# Nanobody variants against a bacterial maleylacetoacetate isomerase

An isoleucine on a helix near the target's C-terminus marked the spot where the CDR1 and CDR3 loops of the starting nanobody (VHH) met. The target was maleylacetoacetate isomerase, a zeta-class glutathione S-transferase from Pseudomonadota. All structures and binding outcomes here were computed rather than measured, so experiments might tell a different story.

Target sequence: MATLHTYFRSSAAYRVRIFLALKGLEYQKAFVNLRQGQQTAEDYQQINAQGLIPTWEDDSGSYSQSLAIMLFIEDKYPTPALLPSDPAKKAQVLSVVQHIACDIHPLNNLRVLNYLKNKLHLGAAAVDDWYAHWIQLGFDALETILSQTAGRYCFGDTPTFADCFLIPQMYNAIRFNVDLSAYPTLRRIYEYANTQPAFIAAMPENQEDAV

Starting nanobody: DVQLVESGGGLVQAGGSLRLSCAASGFTISEAVMYWGRQAPGKGREWVSGIGVDDDSVAYASSVKGRFTISRDNAKNTLYLQMNNLKPEDTALYYCVKHTPPRLGGGPPRRPPDYWGQGTQVTVSS

Co-folded model of the target and the binder:
Amino acid sequence: MATLHTYFRSSAAYRVRIFLALKGLEYQKAFVNLRQGQQTAEDYQQINAQGLIPTWEDDSGSYSQSLAIMLFIEDKYPTPALLPSDPAKKAQVLSVVQHIACDIHPLNNLRVLNYLKNKLHLGAAAVDDWYAHWIQLGFDALETILSQTAGRYCFGDTPTFADCFLIPQMYNAIRFNVDLSAYPTLRRIYEYANTQPAFIAAMPENQEDAV
Amino acid sequence: DVQLVESGGGLVQAGGSLRLSCAASGFTISEAVMYWGRQAPGKGREWVSGIGVDDDSVAYASSVKGRFTISRDNAKNTLYLQMNNLKPEDTALYYCVKHTPPRLGGGPPRRPPDYWGQGTQVTVSS
């Protein structure tokens, strides 16, 4: 039985939970409490040298990084497909994915926010401004792109990898009270996805480790 | 006033079956996103199964997939959970939830609250 190492409020783990729910795959959850620093424990770092979550373990090995995990599982269990087979459409989906994974999420990760607060001594208002700035800069571009491709989801009316990445980023933006009024397309996708049972099952509030 | 009343719990031997019911009032069940959750003593809440407004939109937790079936009867305004091949680890308080999807209109809030039933106890003896 495969195992996902997860924490309910980890944006990266949330991506993989959505993906697994949409695939309909069985797996076990191993909870790693990020507020207690369990990701830095030696036993966890033996399976993920980065000390980050998620980690996927199955009979073939251990894999880190949410996109790599999802690509591995997509290849292993290709149906239902969440990544288009057409190269141009695949590139468009992965471009949205990488925009979130590389250019938005890392700038607002907990370890960056802690550095701003504790090492650089920024006050709460400055940290909030930092958070909102990078979200909104990224979402400006995503709104333009997705206004041209979206149906019910990021690319038409079926979910893709892009939805697995967008929904957790929107969740974080909402949690941090970022003004999303300029992003009607992103908001519509988020609202629709969260009416669907697979997305609801993956919600942070519905995880066994939620508090 | 939204109300959710669960019934059909009880004591059953491993391998047995139960059918849980959730009678809804104050809203039309066919227009709502609904799910079942459960909580074993001393454990966190576990999402079990959900159904969207489209009857084809169902999902199951991996621990119950293939054994449990969610359905609803719109005429009776009632949600069901058919539980087959019950195991001791299925022992829990089972509750139904009216999920309130987020609406991101112009305010800083947050989604409206979900509505919860009181729950019905299921106990599976080995």
């Amino acid at each position: 039985m495969a195992t996902l190492h997860t924490y309910f409020r980890s944006s990266a783990a949330y991506r993989v939970r959505i993906f697994l729910a949409l695939k309909g795959l069985e797996y076990q959850k191993a909870f790693v409490n990020l507020r207690q620093g369990q990701q830095t424990a030696e036993d966890y770092q033996q399976i993920n040298a980065q000390g980050l979550i998620p980690t996927w373990e199955d009979d073939s090995g251990s894999y880190s990084q949410s996109l790599a995990i999802m690509l591995f599982i997509e290849d292993k269990y290709p149906t239902p497909a969440l990544l288009p087979s057409d190269p141009a459409k695949k590139a468009q989906v992965l471009s949205v994915v990488q925009h979130i994974a590389c250019d938005i999420h890392p700038l607002n990760n907990l370890r960056v926010l802690n550095y701003l607060k504790n090492k650089l001594h920024l006050g709460a208002a400055a940290v909030d401004d930092w958070y909102a700035h990078w979200i909104q800069l990224g979402f400006d571009a995503l709104e333009t792109i997705l206004s041209q491709t979206a149906g019910r989801y990021c690319f038409g009316d079926t979910p893709t990898f892009a939805d697995c990445f967008l929904i957790p980023q929107m969740y974080n933006a909402i949690r941090f009270n970022v003004d999303l009024s300029a992003y009607p397309t992103l908001r519509r996708i988020y609202e629709y996805a969260n009416t669907q049972p697979a997305f609801i099952a993956a919600m942070p509030e519905n995880q066994e480790d939620a508090v | 006033d939204v109300q959710l009343v669960e019934s059909g719990g009880g004591l059953v031997q491993a391998g047995g079956s139960l059918r849980l019911s959730c009678a809804a009032s104050g809203f039309t069940i066919s227009e709502a996103v609904m799910y079942w959750g459960r909580q074993a003593p001393g454990k966190g809440r576990e999402w079990v199964s959900g159904i969207g407004v489209d009857d084809d939109s169902v999902a199951y937790a991996s621990s119950v997939k293939g054994r449990f079936t969610i359905s609803r009867d719109n005429a009776k305004n009632t949600l069901y959970l058919q539980m087959n091949n019950l195991k001791p680890e299925d022992t829990a308080l089972y509750y139904c939830v009216k999920h309130t999807p987020p609406r991101l209109g112009g305010g800083p809030p947050r989604r409206p609250p979900d509505y919860w039933g009181q729950g019905t106890q299921v106990t599976v003896s080995s």

Numbering runs sequentially along each chain, without an antibody numbering scheme. The isoleucine was target I200, contacted by binder V33, Y35 and H99. To one side, L104 in the binder's CDR3 lay against target I174, R187, Y190 and E191. Elsewhere, the binder's framework took part, with W47 resting on target A201 and N206, and S62 and K65 reaching the target loop from G24 to Y27. Each variant was built on, and compared with, the best design so far, called the baseline.

## R111K

With R111K in place, recognition of the target was predicted to continue essentially unaltered. Arginine at this CDR3 position lay against target M203, and lysine did the same. Both carry a positive charge on a long, flexible stem, which probably made them interchangeable. The baseline kept R111.

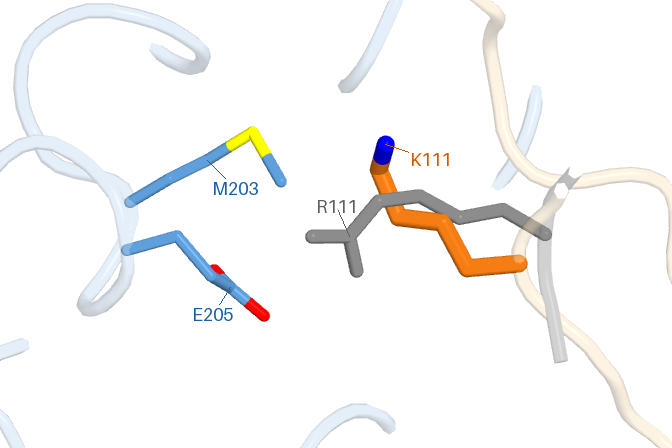
R111K beside target M203 and E205, with the old side chain in gray, the new one in orange and target residues in blue. These views use one predicted model apiece and draw its polar contacts as dashes; a bond that most other predictions lack is treated as absent in the text.

## G52L

Once G52L was made, the modelled interaction was severely undermined. G52 in CDR2 only grazed target T195 and P197, and the leucine variant could not be placed reliably on the target. There may have been too little room for a bulky side chain, and glycine stayed.

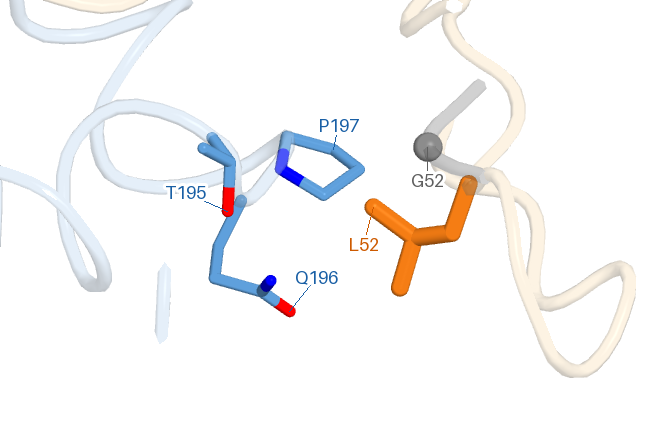
G52L with target T195, Q196 and P197.

## S57R

Swapped into the baseline, S57R did not appreciably alter predicted binding. The CDR2 serine brushed target Q196 and P197, while arginine made only a glancing contact with P197. The longer side chain apparently found space at the rim but no useful partner, and it was not adopted.

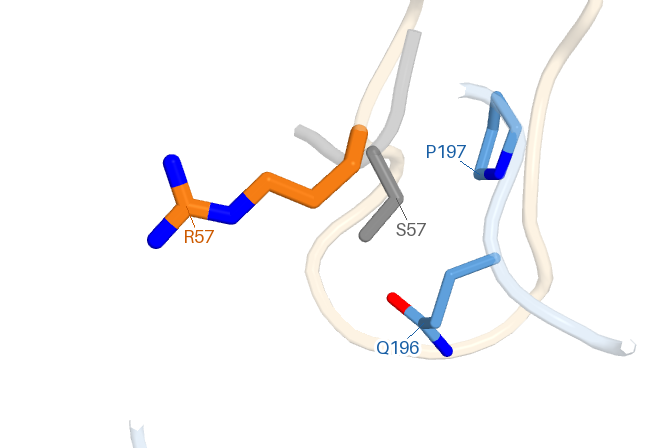
S57R with target Q196 and P197.

## P102L

The binder was altered by P102L in CDR3, and its computed grip stayed much as it was. Proline had rested on target Y190 and N194, whereas leucine reached I174 instead. One patch of packing seemingly replaced another of similar worth. The baseline was unchanged.

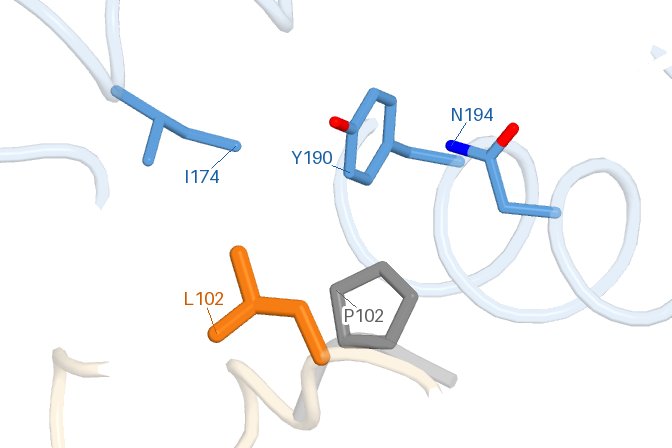
P102L with target I174, Y190 and N194.

## Y35T

The binder bearing Y35T fell far short of the baseline in the predictions. This CDR1 tyrosine had packed against target I200 and hydrogen-bonded to N206. Threonine also has a hydroxyl but is probably too short to do both jobs, although no dependable complex emerged to confirm that. Y35 was retained.

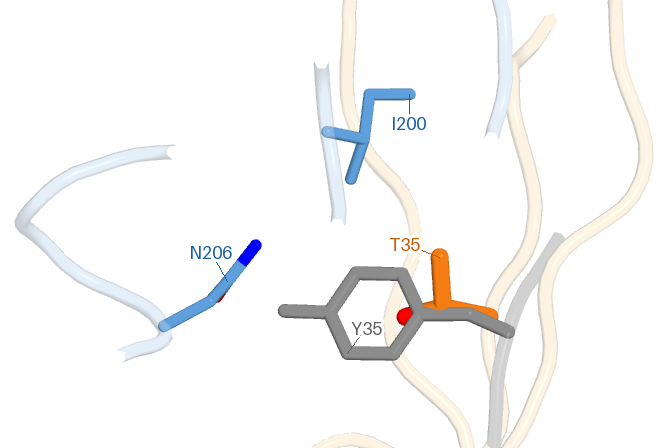
Y35T with target I200 and N206.

## R111Y

R111Y in CDR3 was expected to lower affinity for the target. Arginine had leaned on target M203, while the placement of the tyrosine variant was uncertain. Since lysine had been tolerated, the position may prefer positive charge, flexibility or both, perhaps because the acidic target E205 lay nearby. The mutation was dropped.

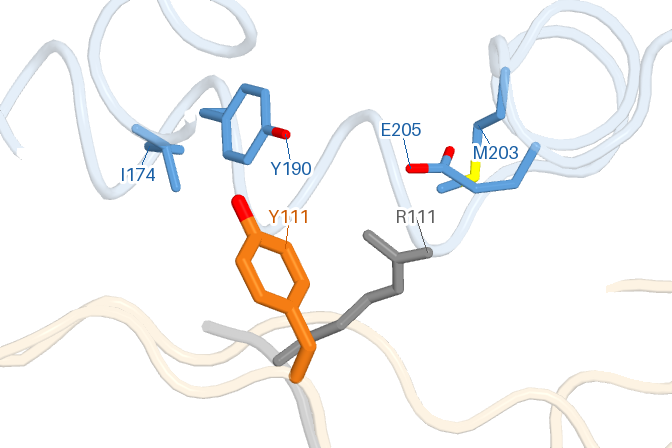
R111Y with target I174, Y190, M203 and E205.

## A59W

With A59W in place, recognition was predicted to deteriorate sharply. The methyl group of this CDR2 alanine had sat against target P197, at the start of a helix. The variant had no trustworthy binding geometry, but a large indole would plausibly crowd so close a contact. Alanine remained.

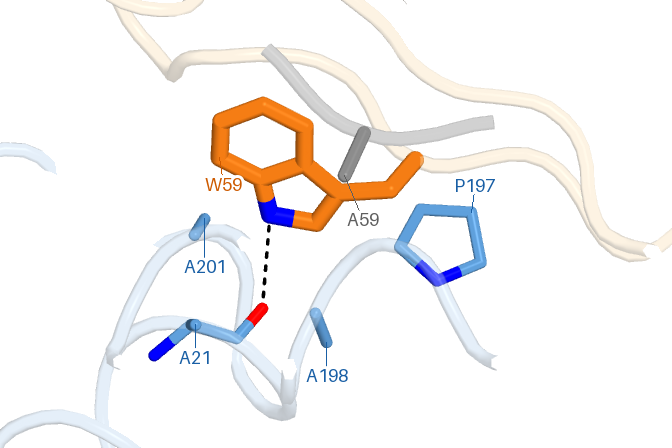
A59W with target A21, P197, A198 and A201.

## G107Y

Once G107Y was made, the modelled interaction was strengthened. The CDR3 glycine had made no lasting contact with the target. Tyrosine hydrogen-bonded to the backbone of target N177 and lay against V178 and D179, while neighboring binder P108 began to pack against N177. The gain likely came from extending the interface onto this target loop, which offered both a surface for the ring and a backbone partner for hydrogen bonding. G107Y entered the baseline.

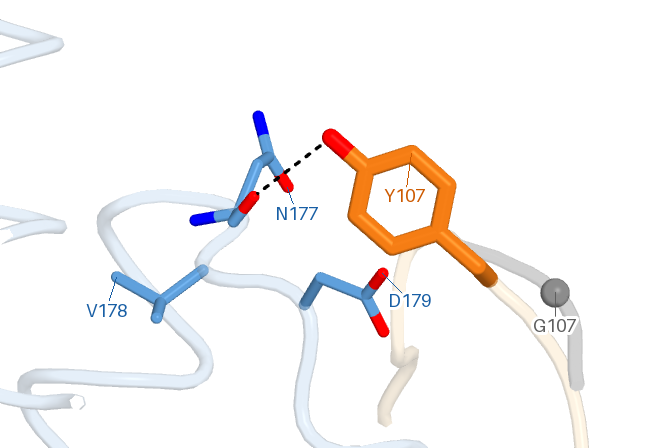
G107Y with target N177, V178 and D179.

## A59G/P101R

Swapped into the new baseline, A59G/P101R greatly impaired predicted binding. A59 in CDR2 had contacted target P197, and P101 in CDR3 had contacted T195. Glycine removes a packing methyl, and arginine replaces a rigid ring with a long, charged chain. Either could have been responsible, and the variant gave no reliable structure to inspect. Neither was kept.

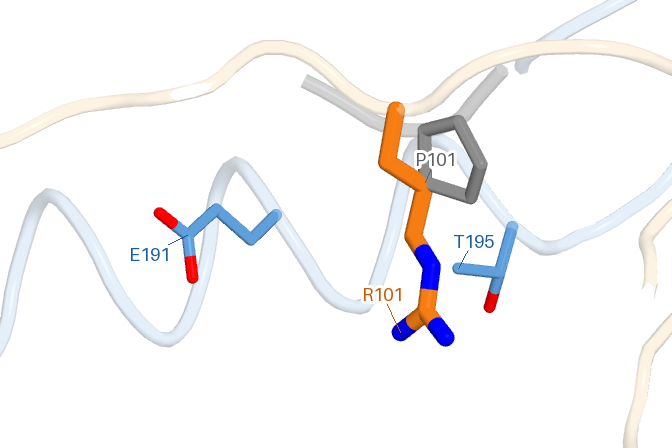
P101R with target E191 and T195.

## H99Y

The binder was altered by H99Y in CDR3, and its computed grip was tightened considerably. Histidine had hydrogen-bonded to the backbone of target N194 and touched I200 and M203. Tyrosine packed against N194 and M203 without that bond. Elsewhere, binder Y35 gained packing against target N206 and binder S57 gained a hydrogen bond to Q196, while binder R111 lost a salt bridge that it had made with E205 in the baseline.

The larger ring may have filled the space better and settled the neighboring loops, although this mix of gains and losses did not fully explain so large an effect. H99Y was carried forward with G107Y.

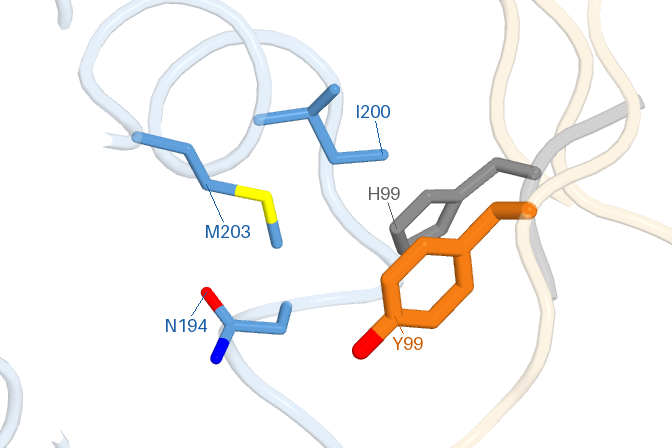
H99Y with target N194, I200 and M203.

## V33L/L104K

The binder bearing V33L/L104K underperformed the baseline by a wide predicted margin. V33 in CDR1 had fitted against target T195 and I200, and L104 in CDR3 among I174, R187, Y190 and E191. The variant's own contacts could not be established. Lysine may have been poorly suited to nonpolar packing beside the positive R187, or leucine may have overfilled position 33. The effects were not separated, and both mutations were discarded.

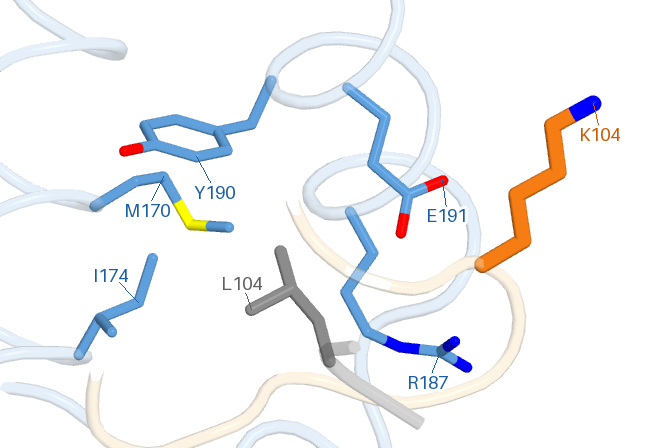
L104K, with the variant laid onto the earlier design's pose, among target M170, I174, R187, Y190 and E191.

## P102I/R110I

P102I/R110I in CDR3 was expected to raise affinity for the target. I102 rested on target Y190, as proline had, and position 110 made no stable contact before or after. The contact changes lay elsewhere. Hydrogen bonds seen in the starting design returned, from binder S62 to the backbone of target Y27 and from the binder's L104 backbone to target R187 and E191. Meanwhile, binder Y35, Y99 and Y107 lost packing against target N206, N194 and V178, respectively.

A subtle reseating of the loop was one possible explanation. Neither mutation was tried alone, so neither could take the credit, and both joined the baseline.

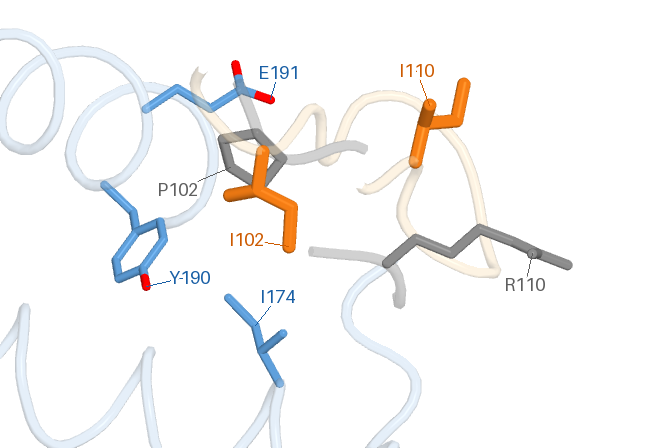
P102I/R110I with target I174, Y190 and E191.

## S57T

With S57T in place, recognition was predicted to carry on much as before. The CDR2 residue exchanged its hydrogen bond to target Q196 for packing against P197. Binder W47 also gained contact with P197, while binder V33 lost contact with I200. These trades appeared to cancel, consistent with the earlier tolerance of arginine here. Serine stayed.

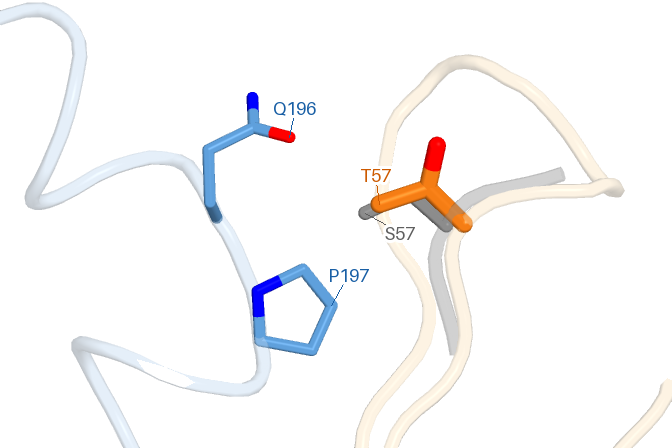
S57T with target Q196 and P197.

## Y35D

Once Y35D was made, the modelled interaction was badly weakened. The CDR1 tyrosine had still bridged target I200 and N206, and no credible complex was obtained with aspartate. A short, charged side chain would be a poor partner for isoleucine, and the result echoed Y35T in suggesting a need for tyrosine's reach and ring. The baseline held.

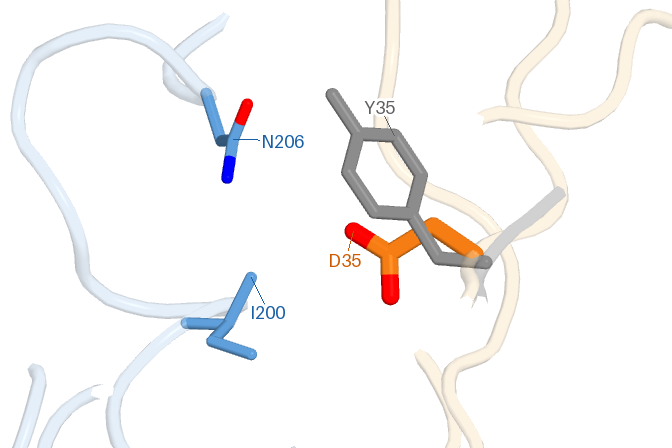
Y35D, with the variant laid onto the earlier design's pose, beside target I200 and N206.

## E31D

Swapped into the baseline, E31D left predicted binding about the same. Neither acid at this CDR1 position engaged the target consistently, so shortening the side chain while keeping its charge presumably mattered little. It was not carried forward.

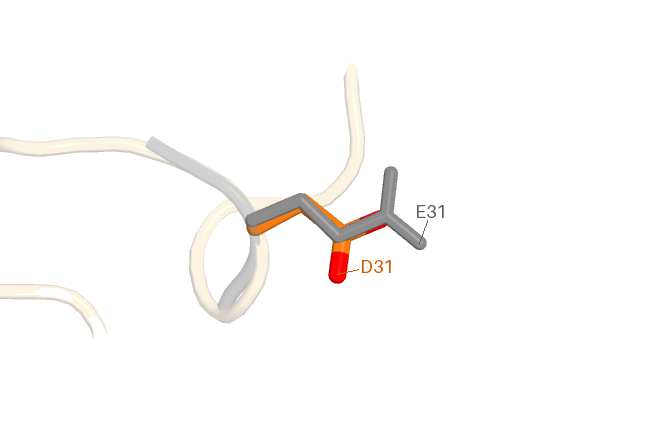
E31D, with no target residue close enough to be drawn.

## Y35K/G105D

The binder was altered by Y35K/G105D, and its computed grip was loosened greatly. In CDR1, lysine kept the hydrogen bond to target N206 but lost the packing against I200. In CDR3, the backbone of G105 had hydrogen-bonded to target R187, whereas aspartate only skimmed R187 and E191. Binder E46 also lost contact with target E208, and binder S57 lost its bond to Q196.

Losing the tyrosine ring would fit the other results at position 35, but aspartate may also have distorted CDR3 or been repelled by target E191. The pair was rejected without the cause being isolated.

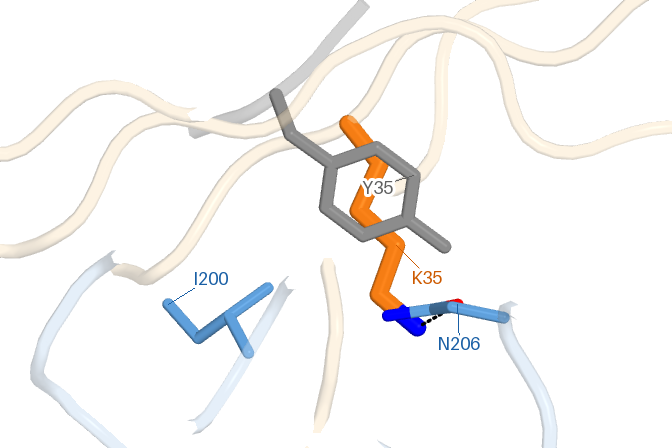
Y35K with target I200 and N206.

## The resulting design: H99Y/P102I/G107Y/R110I

The best design carried H99Y/P102I/G107Y/R110I, all in CDR3. It was predicted to bind far better than the starting nanobody, and its interface was modelled with confidence.

Final sequence: DVQLVESGGGLVQAGGSLRLSCAASGFTISEAVMYWGRQAPGKGREWVSGIGVDDDSVAYASSVKGRFTISRDNAKNTLYLQMNNLKPEDTALYYCVKYTPIRLGGYPPIRPPDYWGQGTQVTVSS

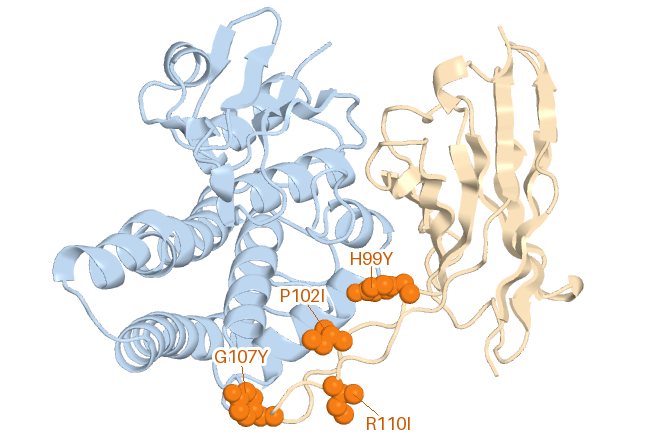
The whole final complex, with the target in pale blue, the binder in pale orange and the side chains that differ from the start as orange spheres.

## What the predictions favored

The predictions favored tyrosines around target I200, with binder Y35 also bonding to N206 and binder Y99 also covering M203. A further tyrosine at binder position 107 extended the interface to the target's N177–D179 loop. Binder L104 packed between target I174 and the R187–E191 helix, supported by its own backbone hydrogen bonds and that of G105. Isoleucines at 102 and 110 were favored as a pair, though only I102 met the target, at Y190. Binder V33 and P101 covered target T195, and the framework contacts of E46, W47, S62 and K65 went untested.

Near target P197, the predictions favored keeping binder G52 and A59 small, while position 111 suited a flexible, positive side chain. Binder positions 31 and 57 tolerated the substitutions tried without benefiting. The changes to avoid were bulk at 52 or 59, tyrosine at 111 and loss of Y35. A59G/P101R, V33L/L104K and Y35K/G105D were strongly disfavored as pairs, and each put a new charge into an existing contact, which suggested caution with charged residues on the closely packed parts of this site.